Side-chain preferences of a nanobody designed against a bacterial HNH domain-containing protein

A loop glutamine, its amide able both to donate and to accept hydrogen bonds, was the most distinctive residue of the site on the target, a bacterial HNH domain-containing protein. All structures and outcomes described here were computed, and none was tested experimentally.

The target sequence was: MLLAVKHCQLCQRQTLLTFHHLIPRKMHRRSRFNKKYSKAELQQGVYLCRLCHKAIHKQYDEITLAQRFNTLELLLADDAIQRHLQWAAKQK

The starting nanobody, numbered sequentially along its chain, was: QLQLQESGPGLVKPSETLSLTCTVSGGSISGAVYLWSWIRQPPGKGLEWIGHIYSFGLANYNPSLENRVTISVDTSKNQFSLKLSSVTAADTAVYYCARKDVSRRPGEPYDYRGQGTLVTVSS

Co-folded model of the target and the binder:
Amino acid sequence: MLLAVKHCQLCQRQTLLTFHHLIPRKMHRRSRFNKKYSKAELQQGVYLCRLCHKAIHKQYDEITLAQRFNTLELLLADDAIQRHLQWAAKQK
Amino acid sequence: QLQLQESGPGLVKPSETLSLTCTVSGGSISGAVYLWSWIRQPPGKGLEWIGHIYSFGLANYNPSLENRVTISVDTSKNQFSLKLSSVTAADTAVYYCARKDVSRRPGEPYDYRGQGTLVTVSS
């Protein structure tokens, strides 16, 4: 398996990445999500460093992520996430 | 159709600060998924990434330049800028501004780029 993504899609640091489902997998069985989204859309996600991946789950629970932050654009537009990113930019 | 246009002085004296502005038209700079980037090409050499900035202010810089470079964004003017301090003749290059969409496949090239502006560092 080739890991093609090298920059965190939030903070842009080059580091080890993990995959984040934009609609977290726990939500895929819920009627609200599987009726609204195709299987391909439910599988979409982004590659994040551990710092950013932990931060979004610490900031928001999974149903909030699925309902309010289900695209990279929505995550990047969020004030709390932006505050995290400005803090994270001080890390080397 | 989105367009990017570099502007600024074409001649800068050694030790002074190179200052360029990129004006974005035909679209908004405020999209959160875009990296607004500066790149340059010295005469006879390849392209060198200088740095980029999100519209919300997070910037990343080429490590070889990071102590001399500042990139800023002004969303109200639909512009972003480059300042490169303490220039020498080695900073003579064609400078380009460009946009990258981080929501697309990683490693994708810039989707929009300006025509470039030559900056010469000379006495």

That glutamine, target Q12, lay against binder L35, H52 and Y54, the last of which hydrogen bonded to it. Beside the loop, the target's helical surface presented E73, L76 and A77 to CDR1, and L76, Q82, L85, Q86 and A89 to CDR2. In CDR3, the backbone of V102 hydrogen bonded to target Q9. This nanobody served as the initial working design.

In the first step, introducing L to Y at positions 35 and 58 was predicted to lower binding sharply. Binder L35 had rested on target Q12, and L58 on target L85 and A89. The tyrosines may have been too bulky, but the variant had no reliable pose in which to check this.

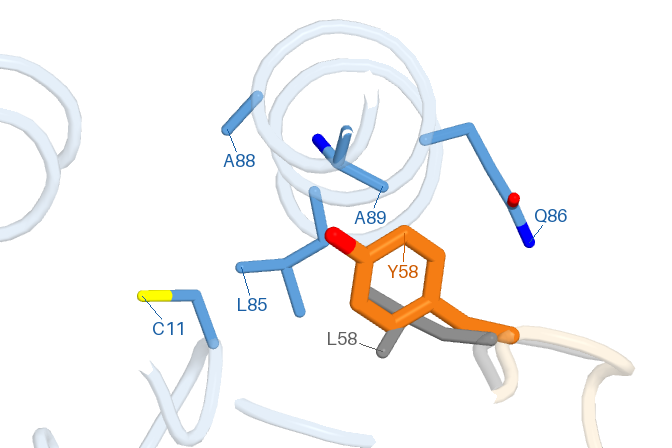
L to Y at position 58, overlaid on the earlier pose near target L85 and A89, with the old side chain gray, the new orange and target residues blue. Throughout, dashed lines are the polar contacts of just the one model drawn; the description keeps to bonds found in a majority of the models.

With Y to D at position 54 and S to I at position 103, modelled binding moved far downward, and no dependable pose emerged. Binder Y54 had hydrogen bonded to target Q12 and the L10 backbone while leaning on L76, whereas S103 only grazed target L72. A short aspartate probably could not bridge loop and helix, although neither mutation was tested alone.

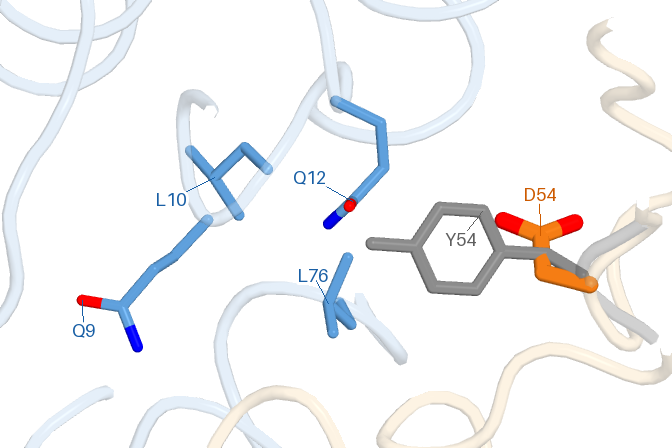
Y to D at position 54, overlaid on the earlier pose beside target L10, Q12 and L76.

Combining L to I at position 35 with L to D at position 58 greatly reduced predicted engagement and left the pose uncertain. Isoleucine changed the shape presented to target Q12, while aspartate put a charge where leucine had met the nonpolar target L85 and A89. Either could have been costly.

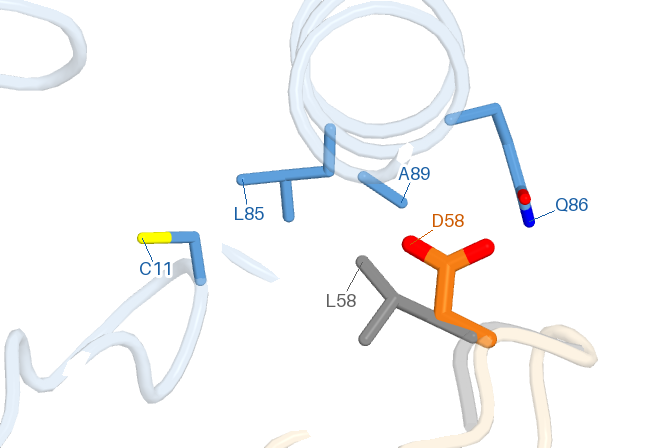
L to D at position 58, overlaid on the earlier pose beside target L85, Q86 and A89.

The mutations V to L at position 33 and F to V at position 56 left a much weaker predicted binder, which could not be placed reliably. Binder V33 had touched target E73, and F56 had covered target L76, Q82 and L85, its backbone bonding to Q86. Valine perhaps lacked the ring's reach, though the new leucine may also have fitted poorly.

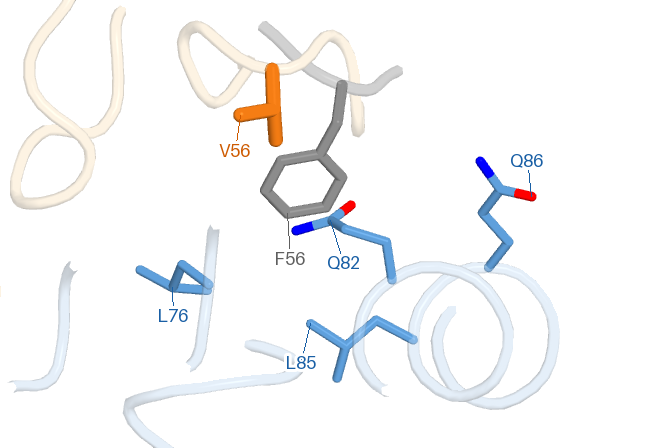
F to V at position 56, with target L76, Q82, L85 and Q86.

The variant carrying L to R at position 35 and P to N at position 106 behaved in the model as a severely compromised binder, without a settled pose. Binder P106 had made no stable contact, so suspicion fell on the long, charged arginine beside target Q12, although losing proline could also have loosened CDR3.

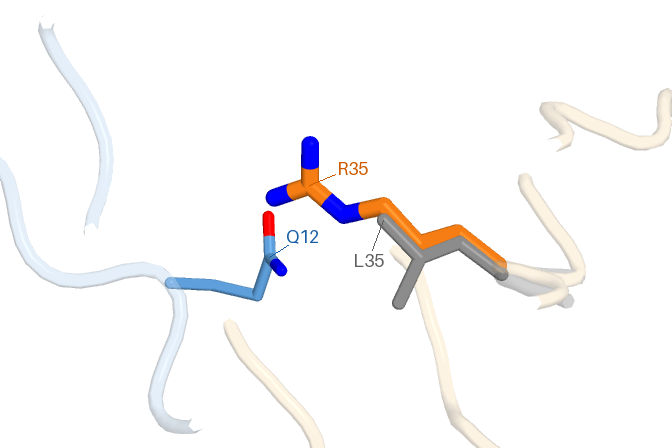
L to R at position 35, overlaid on the earlier pose beside target Q12.

The binder was next altered by L to Y at position 35 and N to S at position 60, and its predicted grip loosened greatly. Binder N60 had only brushed target C11 and Q12. No trustworthy pose remained, but a second loss involving Y35 was consistent with limited room beside that glutamine.

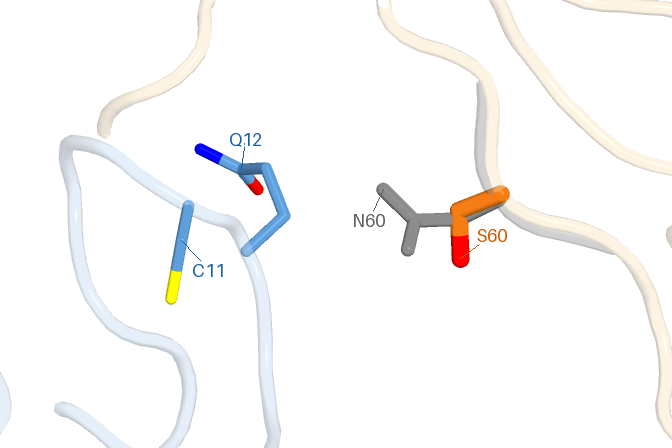
N to S at position 60, overlaid on the earlier pose beside target C11 and Q12.

Introducing L to R at position 35 and G to R at position 57 lowered computed binding steeply and left the interface undefined. One arginine replaced the leucine against target Q12, and the other a glycine that skirted target Q86. Every replacement of binder L35 had accompanied a large loss, though always alongside another mutation.

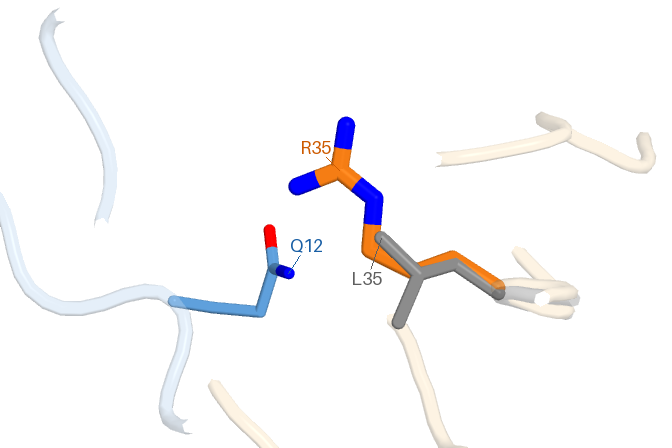
L to R at position 35, superimposed on the earlier pose with target Q12.

After V to Y at position 33 and L to N at position 58, modelled binding fell far below that of the working design. A large ring near target E73, or a polar amide facing target L85 and A89, could have been responsible. The pose was too uncertain to distinguish them.

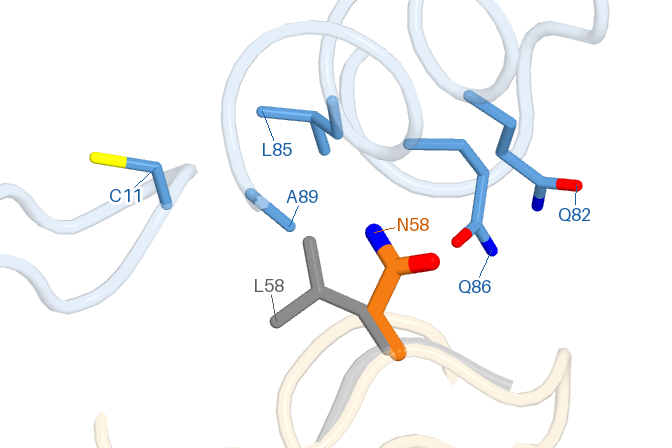
L to N at position 58, overlaid on the earlier pose beside target L85, Q86 and A89.

The predicted effect of N to D at position 60 with S to M at position 103 was a large reduction in engagement, with no credible pose. Binder N60 had made only glancing contact with target C11 and Q12, as had S103 with target L72, so the contacts did not explain the loss.

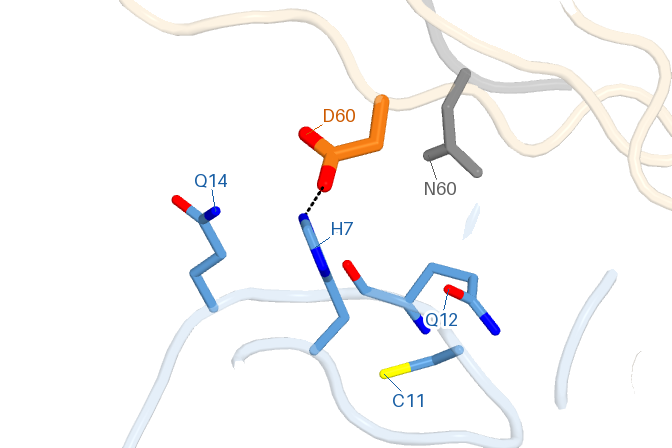
N to D at position 60, with target H7, C11, Q12 and Q14.

The mutations H to W at position 52 and S to A at position 55 left a much stronger predicted binder, which became the working design. Tryptophan lay against target Q12 as histidine had, and position 55 still made no stable contact. Elsewhere, binder V33 gained target L72 and binder P106 gained target K6. The broader indole may have seated the glutamine better, but an indirect contribution from alanine could not be excluded.

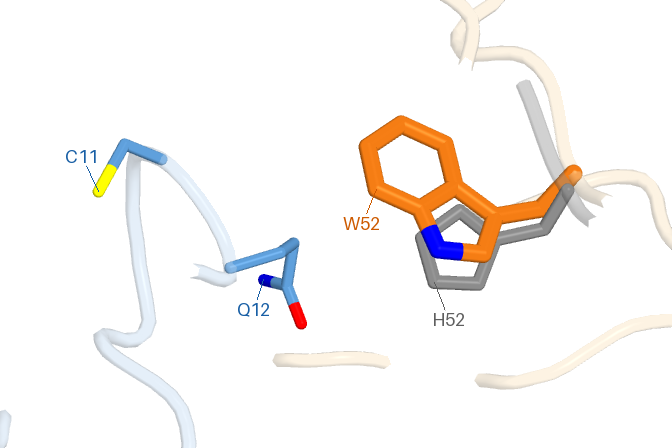
H to W at position 52, with target C11 and Q12.

The variant with A to R at position 32 and R to S at position 104 behaved as a far poorer binder in the model. Binder A32 had nestled against target L76 and A77, while R104 scarcely reached target Q9. Arginine plausibly crowded a nonpolar spot suited to a methyl group, though no reliable pose showed this.

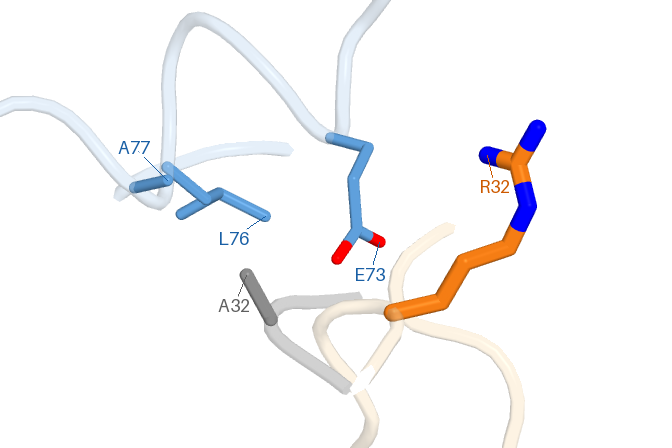
A to R at position 32, overlaid on the earlier pose beside target E73, L76 and A77.

The working design was then altered by G to K at position 31 and F to Q at position 56, and its predicted grip slackened severely, leaving the pose unresolved. Binder G31 had grazed target E73, and F56 had rested on target Q82. Any attraction between lysine and glutamate was apparently outweighed by losing glycine's flexibility, the nonpolar ring, or both.

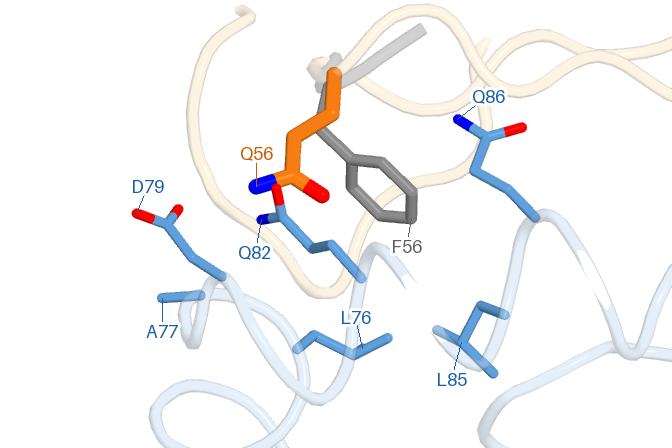
F to Q at position 56, overlaid on the earlier pose beside target L76, Q82 and L85.

Introducing V to A at position 33 and W to H at position 52 was predicted to lower binding greatly. Valine had reached target L72, E73 and L76, whereas alanine retained only E73. Histidine still met target Q12, but binder P106 lost target K6. The result suggested that bulk mattered at one or both mutated positions.

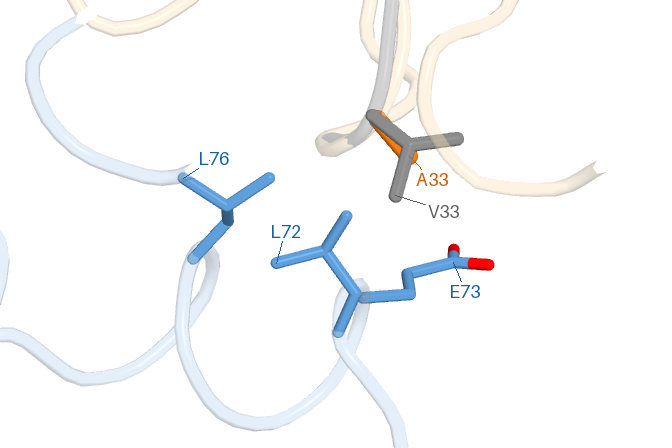
V to A at position 33, with target L72, E73 and L76.

With V to I at position 33 and K to D at position 100, modelled binding moved upward, and both mutations were carried forward. Isoleucine kept the contacts with target L72, E73 and L76, perhaps filling the space more fully, although binder P106 lost target K6. Neither residue at position 100 held a stable contact, so any effect of that charge reversal was presumably indirect.

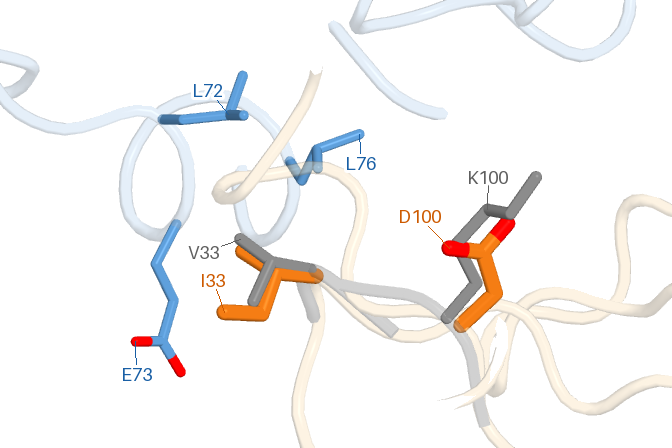
V to I at position 33 and K to D at position 100, with target L72, E73 and L76.

Pairing I to L at position 33 with S to R at position 103 reduced predicted engagement. Leucine held target L72 and E73 but lost L76, while arginine, like serine, merely brushed target Q9 and L72. Because leucine and isoleucine are isomers, branching close to the backbone may have mattered, though arginine could have shared the blame.

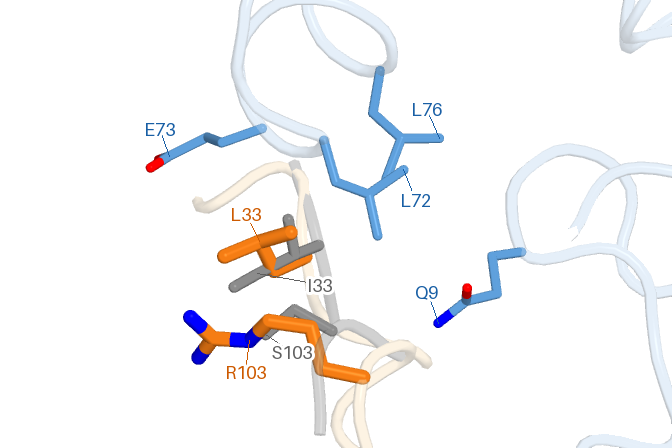
I to L at position 33 and S to R at position 103, with target Q9, L72, E73 and L76.

The mutations F to M at position 56 and P to N at position 106 left a binder predicted to be about equally good, and were not retained. Methionine met target Q82 and L85 as phenylalanine had, suggesting that a long nonpolar chain could replace the ring. Position 106 exchanged packing against target V5 for a faint touch on A4. Binder R105 gained target Y47, while binder L58 lost target A89.

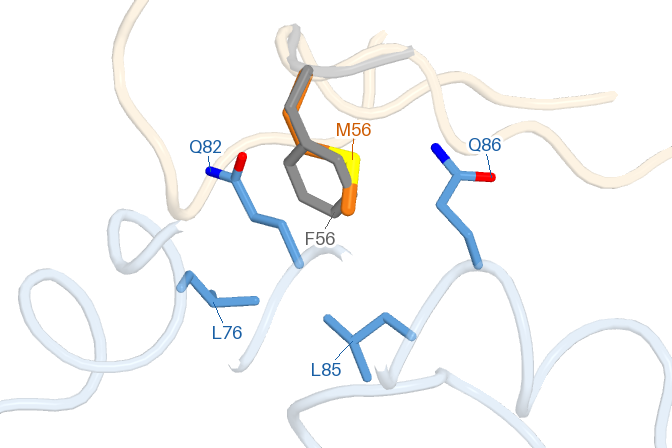
F to M at position 56, with target L76, Q82, L85 and Q86.

The best design, predicted to bind far better than the start, carried the new residues I33, W52, A55 and D100: QLQLQESGPGLVKPSETLSLTCTVSGGSISGAIYLWSWIRQPPGKGLEWIGWIYAFGLANYNPSLENRVTISVDTSKNQFSLKLSSVTAADTAVYYCARDDVSRRPGEPYDYRGQGTLVTVSS

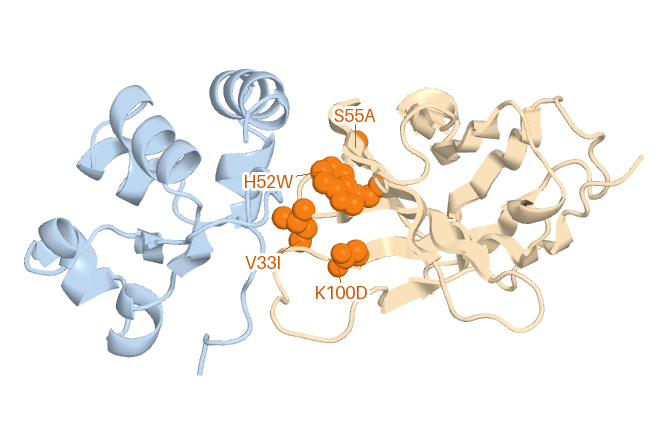
The final complex, with the target pale blue, the binder pale orange and side chains differing from the start as orange spheres.

Overall, the predictions favored a binder that enclosed target Q12 with leucine at position 35, tryptophan at 52 and a hydrogen-bonding tyrosine at 54. In the best design, binder R105 also hydrogen bonded to that glutamine, and the V102 backbone to target Q9. Against the target's helical leucines, L72, L76 and L85, the predictions favored nonpolar binder side chains: a small one at position 32, isoleucine at 33, phenylalanine or methionine at 56, and leucine at 58.

Because mutations came in pairs, these preferences remained inferences, and the contributions of binder A55 and D100 were unresolved. The predictions disfavored variants that replaced L35 or Y54, placed arginine at 32, shrank or reshaped the branched side chain at 33, shortened 56, or put polar groups at 56 or 58. Even changes at lightly contacting positions, such as 60 and 103 together, carried a large predicted cost.